User: The target is Type VII secretion system protein EssD-like domain-containing protein, from unclassified Flavobacterium.

Target sequence, possibly a single domain: MKKIFYFLFFLISVAMNAQNEPYDFSDLDTREKVISKAKTSSALQRNLLISEEFNGKDEFMNIVYITKEAAEKKLKIEERIIESLNQGKELSIQINPIYKGKSFVPEKIIIQISGDENFTEEILVW

Starting minibinder: MKILEIKDYKEFKKLVEDYILSKDYQPDFSIKGYDIKINPPLYGRIEVKVDGVLFIYEGEIEN

Here is the predicted structure of the unmutated complex.
Amino acid sequence: MKKIFYFLFFLISVAMNAQNEPYDFSDLDTREKVISKAKTSSALQRNLLISEEFNGKDEFMNIVYITKEAAEKKLKIEERIIESLNQGKELSIQINPIYKGKSFVPEKIIIQISGDENFTEEILVW
Amino acid sequence: MKILEIKDYKEFKKLVEDYILSKDYQPDFSIKGYDIKINPPLYGRIEVKVDGVLFIYEGEIEN
């Protein structure tokens, strides 16, 4: 039973690695196309650049569309920041979505934390 | 490049959103110097650059 379980888990991991294809969002060159893609496909999801945990508002200028993988990485970085804030650290954030071509999907998001901690994270989207 | 500094957050938001919608361009913006706290931030700066216009807000950011 355990040996069969590990074998199935290994196969799942290999299949997930084999699906590591680059996304191409270069044709999504309007807001309407990006919104439509997010509604009809799991490739993109709506995200707040500054999340609500950091007093980011659900407002037009704070909205980006990114991959599930990018959103998961962003969440992990945010959880790290929240842990530091809970330890009483004082932090500032700078966050910059970087676009390529005419696409309305960022190529990457750069997060820079300064203050009691200093680090930079880069989140590749496509 | 035209630079517009807006003191009121609601006015800043409206002007930026109206301009982006009228141009249907991708935003080229950054958020800089935004203090993150568990409590509401006391002060922050938002810069949004769209099609040769730079919109700037600096002030209290409340919720």

Expert: Every structure here, and every gain, loss or lack of change, is a computational estimate rather than a measurement.

User: Would E17→W/Y34→N hurt how this binder sticks to the target?

Expert: No, the prediction shows no real effect. The substitutions sit in the binder's first helix and a loop, and neither version has a reliable pose to interpret. The starting design remains the reference, the best so far.

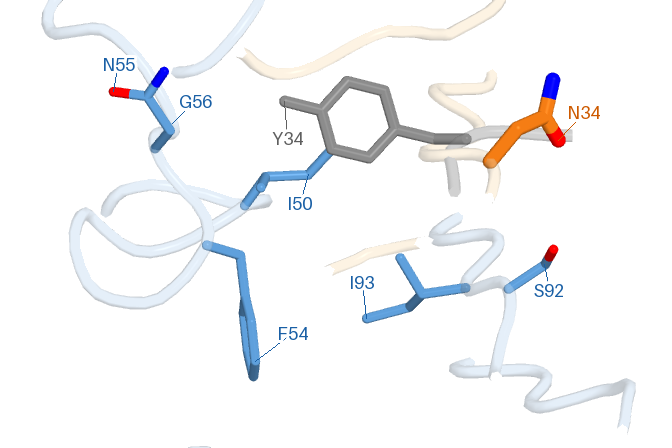
Binder Y34→N near target I50, F54 and I93, with the old side chain gray, the new one orange and target residues blue. Dashes in these pictures mark polar contacts in a single prediction; only those that persist from model to model count as bonds in the text.

User: Should F12→A/K13→F go into the affinity-maturation round?

Expert: No; it is predicted to undermine binding. The first helix loses an aromatic ring at one position and gains one at the next, but the placement is too uncertain to explain the loss.

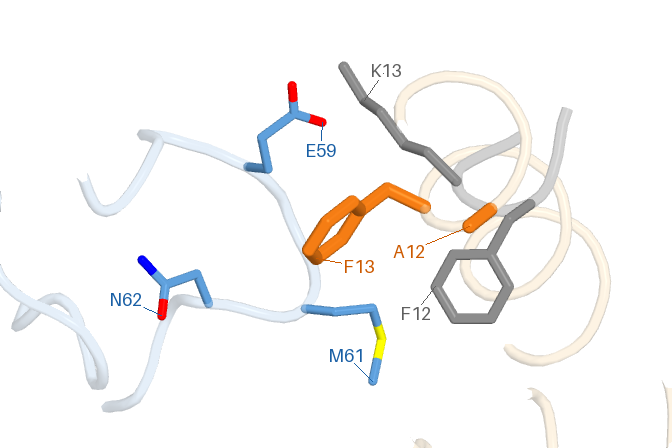
F12→A/K13→F beside target E59, M61 and N62.

User: Which direction does the affinity move with F12→R/D35→S?

Expert: Downward, in the model. The helix gains a positive charge and a loop loses a negative one, again with no dependable pose to interpret.

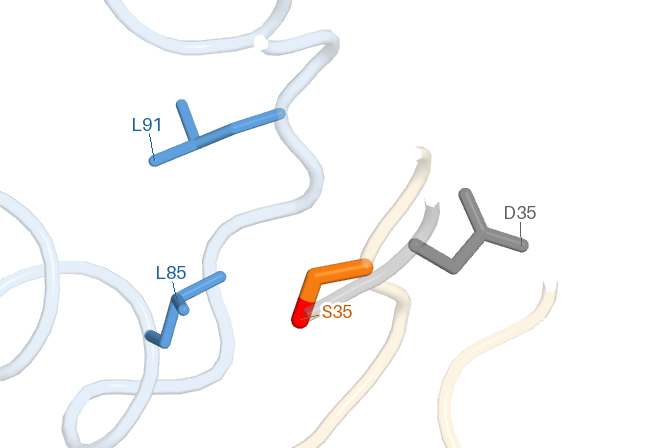
D35→S near target L85 and L91, with the old binder overlaid on the new pose.

User: Would I20→M/G33→L/I36→L hurt binding?

Expert: No, it should help, according to the prediction, and a credible pose emerges. Helix residue M20 rests on target F60. L33, in the second strand, packs against target I50 and I93, and loop residue L36 against target F54, L85 and I93. The two leucines also form backbone hydrogen bonds with target I93 and L91, respectively. Burying hydrophobic surface while pairing with a target strand probably anchors the binder. All three carry forward in the new reference.

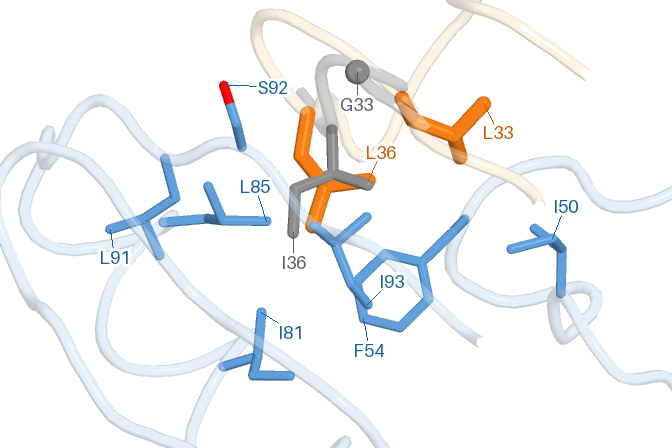
G33→L/I36→L among target I50, F54, L85, L91 and I93.

User: Does K32→P/D35→N belong in the maturation round?

Expert: No; modelled binding weakens. Binder K32 lies against target Q94 and D35 has a backbone hydrogen bond to target S92, whereas the replacements only graze that strand. Proline also lacks a backbone NH and tends to disrupt strands, which may contribute.

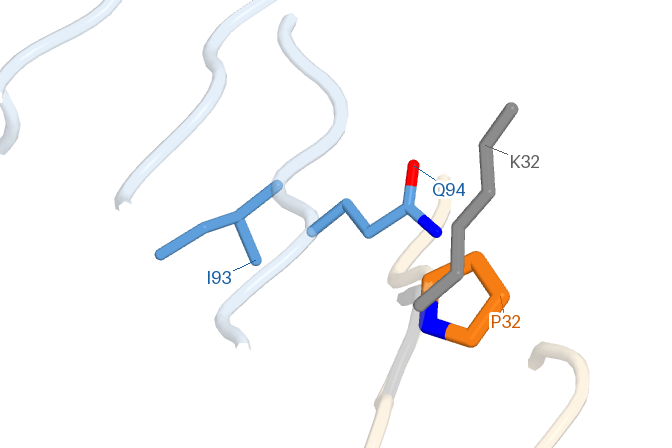
K32→P beside target I93 and Q94.

User: Which way does affinity go with V16→L/I38→V?

Expert: Nowhere; the estimate stays about level. Binder L16 meets target M61 just as valine does. The smaller V38 trades packing on target L85 for a backbone hydrogen bond to target N55, and binder E17 no longer sits near the like-charged target E59. These shifts may cancel, and the reference stands.

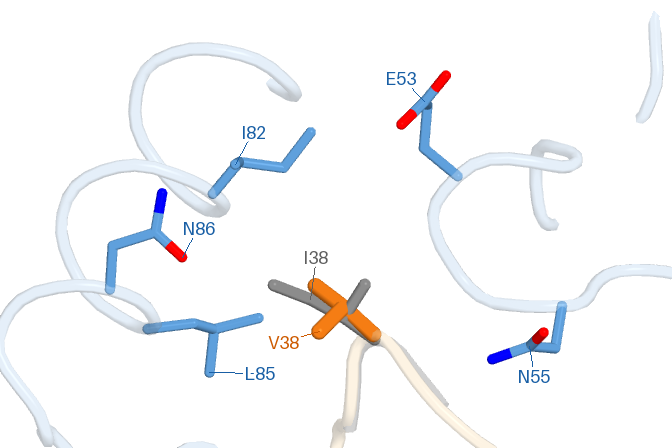
I38→V near target N55, I82 and L85.

User: Would Y25→R/D35→Y weaken the binder's hold?

Expert: No, it's predicted to help, and this becomes the reference. The contacts hardly explain why. Binder R25 brushes target F104, as the tyrosine does, and also R31, while Y35 loses the hydrogen bond to target S92. Binder E17 is no longer close to target E59, but that also happens in the previous mutant without a gain.

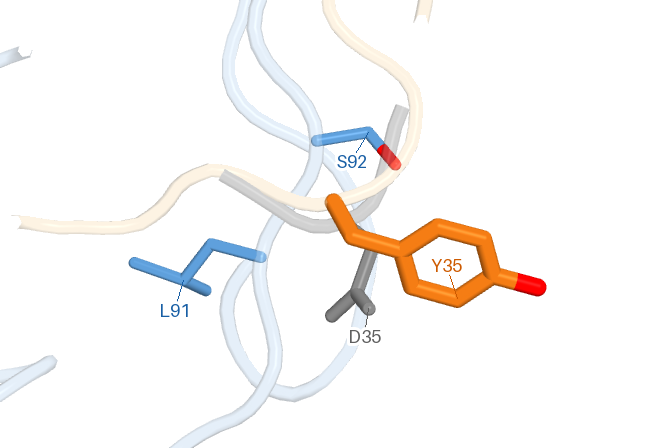
D35→Y beside target L91 and S92.

User: Is L21→F/K32→R one for affinity maturation?

Expert: No; it is expected to reduce binding. Either side chain at helix position 21 packs on target F60, but R32 loses lysine's close contact with target Q94. Binder F29 and S30 also lose hydrogen bonds to target N96 and Q94, suggesting a looser fit along the strand despite the conserved charge.

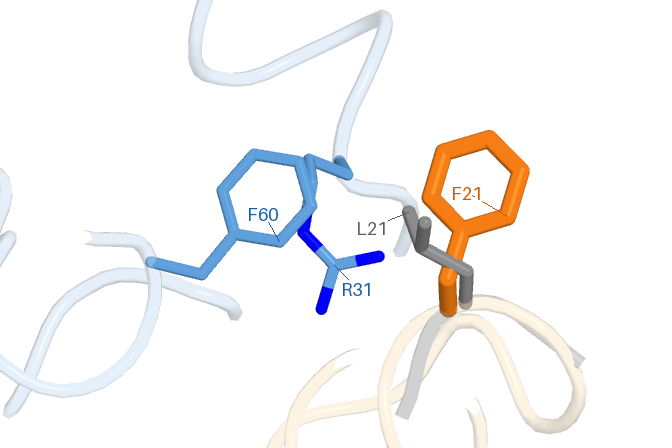
L21→F near target R31 and F60.

User: Where does F12→Y/Q26→P take the affinity?

Expert: Sharply upward, by prediction, making this the reference. Binder Y12 keeps the packing on target M61. P26 gives up glutamine's hydrogen bond to target Y99 but packs against target Y99, K102 and F104. Proline may stiffen the loop while offering those aromatics a nonpolar ring. Binder M20 also gains target M61, and I31 gains target L49, while F29 and S30 lose hydrogen bonds. Better packing seems to outweigh that loss, though neither substitution can take sole credit.

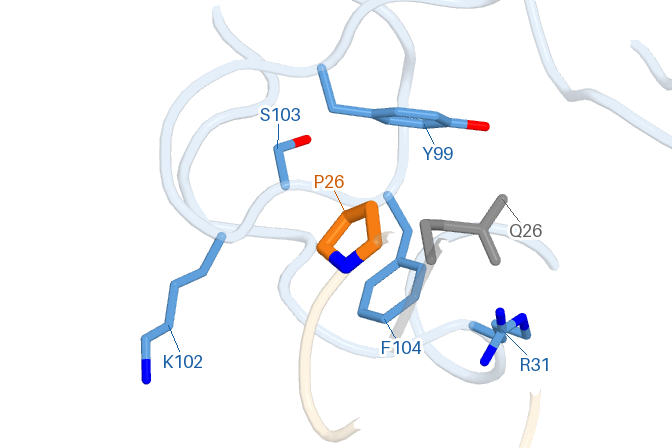
Q26→P beside target Y99, K102 and F104.

User: Would E17→L/V48→R hurt binding?

Expert: Yes, it's predicted to hurt badly. Binder L17 still packs on target F60. In the third strand, V48 only skims target M61, whereas R48 presses on it and hydrogen-bonds to its backbone. Binder Y12 loses M61, and Y9 loses target E59. A bulky charge may suit this hydrophobic spot poorly.

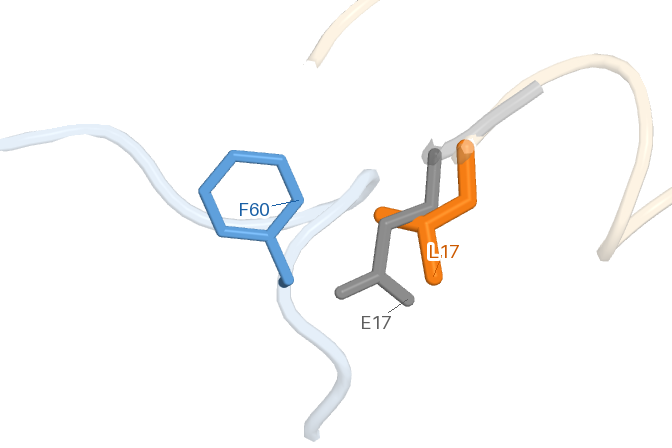
E17→L beside target F60.

User: Should E17→T/P27→W go into the maturation round?

Expert: Optional; computed binding is about unchanged, so the reference stays. Binder T17 retains target F60, and W27 turns a glancing loop contact into packing on target R31, F60, Y99 and F104. That may be offset by binder Y9 and Y12 losing target E59 and M61. Those losses also occur in the previous mutant, so they alone are unlikely to explain its drop.

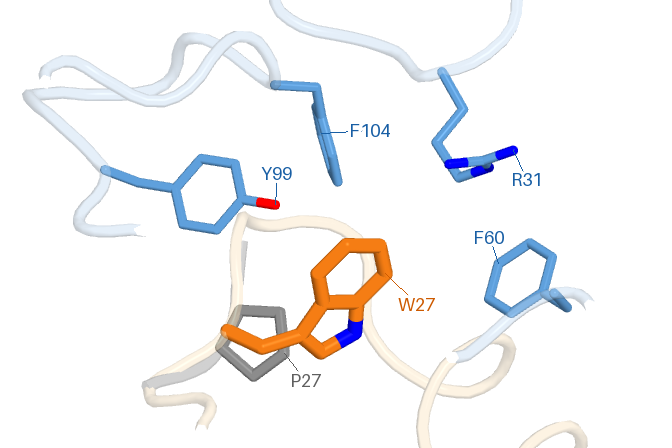
P27→W among target R31, F60, Y99 and F104.

User: Which direction does affinity move with P26→Q/L36→I?

Expert: Steeply downward, in the model. Binder Q26 keeps target Y99 and F104 but loses K102, and M20 slips off target M61. I36 retains leucine's partners and backbone bond, and adds target S92. The result fits a useful role for proline, although isoleucine's branching near the backbone could also matter.

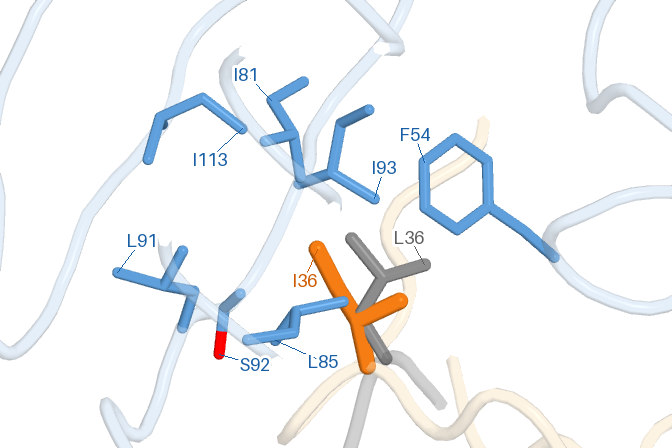
L36→I among target F54, L85, L91 and I93.

User: Would S30→A/L36→S harm the interaction?

Expert: Yes, the predicted loss is large. Binder A30 loses serine's packing on target Q94. S36 contacts target E90, abandoning target F54, L85, L91 and I93 along with the backbone bond. Binder Y35 picks up F54, but a small polar residue at 36 probably leaves that hydrophobic patch poorly filled.

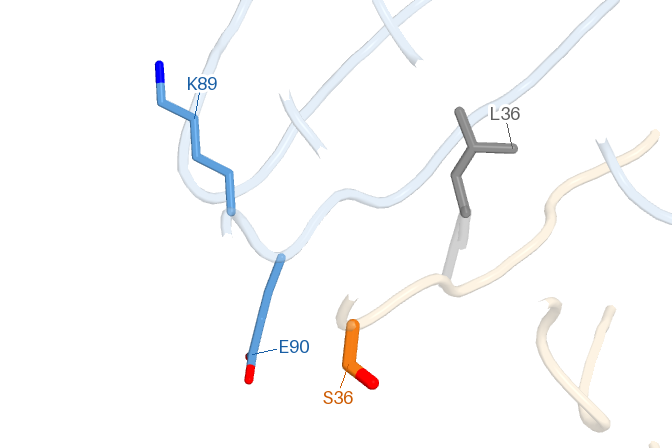
L36→S near target K89 and E90, with the old binder overlaid on the new pose.

User: Should F29→Q/L36→I/I38→S go forward to maturation?

Expert: No; it seems to undermine binding in the model. Binder F29 packs on target L49, M61 and P97; glutamine keeps only the P97 packing and hydrogen-bonds to M61's backbone. I36 preserves its contacts, while S38 exchanges target I82 and L85 for a hydrogen bond to target N86. The polar bonds apparently fail to repay the lost hydrophobic burial.

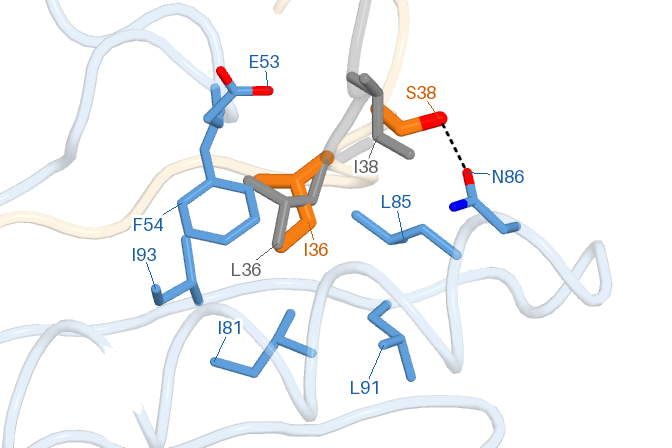
L36→I/I38→S near target F54, L85, N86 and L91.

User: Which way does S30→M/K32→Y move affinity?

Expert: Far downward, by the estimate, and the pose shifts. Both positions leave target Q94: M30 meets target P97, while Y32 packs on target L49, I50 and M61 and pairs with target I95's backbone. Binder I31 and L33 now contact Q94, and F29 loses L49. This suggests the strand has slipped out of its preferred alignment.

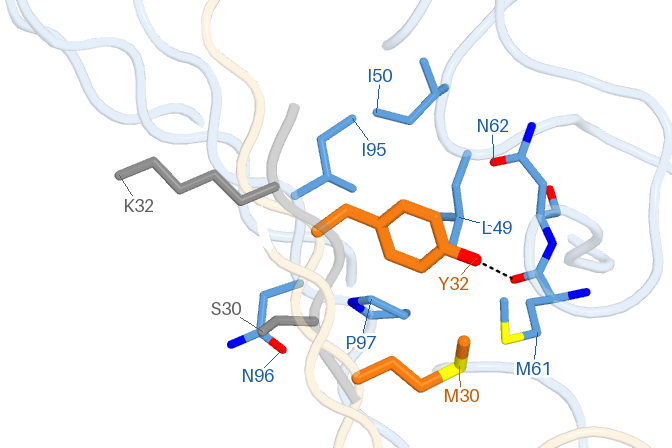
S30→M/K32→Y near target L49, I50, M61, I95 and P97.

User: Would F29→Y/K32→F hurt how the binder sticks?

Expert: Yes, considerably, according to the prediction. Binder Y29 keeps target L49 and P97 but loses M61, perhaps because its hydroxyl fits poorly. F32 spreads across target S92, I93 and Q94, yet binder I31 loses target I50 and L36 loses target L91. The extra surface contact may come at the expense of neighbouring hydrophobic anchors.

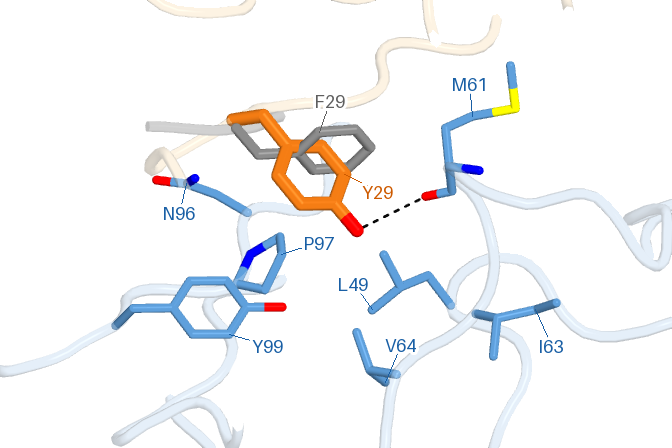
F29→Y near target L49, M61 and P97.

User: Should V16→S/F29→R enter the maturation round?

Expert: No; predicted binding falls a long way. Binder S16 keeps only a faint touch on target M61, and Y12 and K13 lose their packing there. R29 hydrogen-bonds to target Y99 and the backbones of M61 and I63, but loses target L49. Binder E17 also approaches the like-charged target E59. Polar replacements probably break up the hydrophobic cluster around M61.

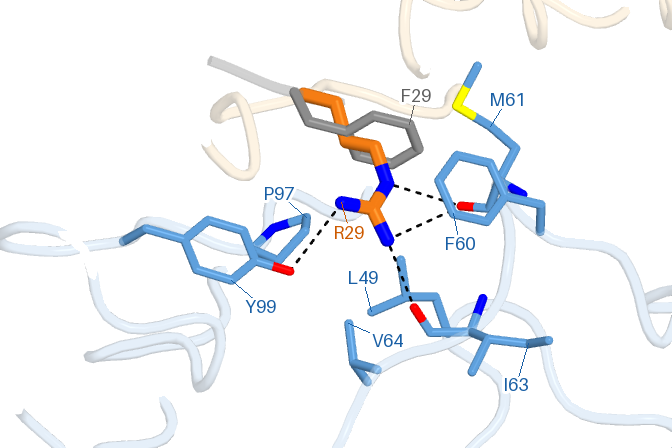
F29→R among target L49, M61, I63, P97 and Y99.

User: Which design comes out best overall?

Expert: The one carrying F12→Y/I20→M/Y25→R/Q26→P/G33→L/D35→Y/I36→L. It is predicted to bind far better than the start, with a confidently modelled interface.

Final sequence: MKILEIKDYKEYKKLVEDYMLSKDRPPDFSIKLYYLKINPPLYGRIEVKVDGVLFIYEGEIEN

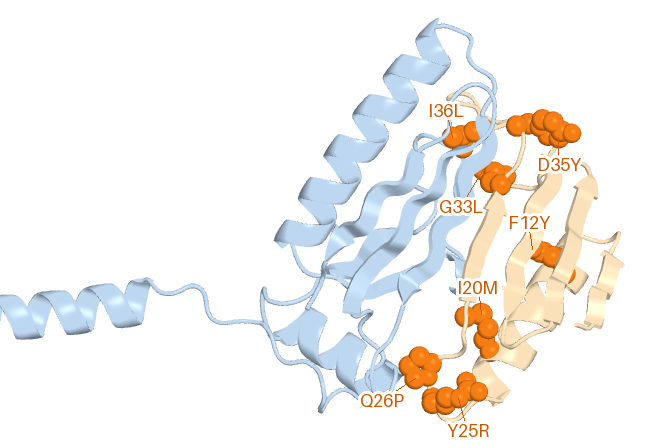
The final complex, with the target pale blue, the binder pale orange and side chains that differ from the start as orange spheres.

User: What does this target want from a binder?

Expert: The predictions favor backbone pairing flanked by hydrophobic packing. Binder I31, L33 and L36 pair with target I95, I93 and L91. With I38, their aliphatic side chains cover target L49, I50, F54, I82 and L85. On the helix, binder Y12, V16, M20 and L21 supply nonpolar surface for target F60 and M61, while Y9 and K13 offer target E59 a hydrogen bond and a salt bridge.

They also favor phenylalanine at binder position 29 against target L49, M61 and P97, proline at 26 against target Y99 and F104, and S30 and K32 beside target Q94.

They disfavor polar replacements at binder positions 16, 29, 36 and 38, arginine at 48, and proline, arginine or aromatics at 32, even when new hydrogen bonds appear. Because every mutant combines substitutions, each single-position preference remains an inference.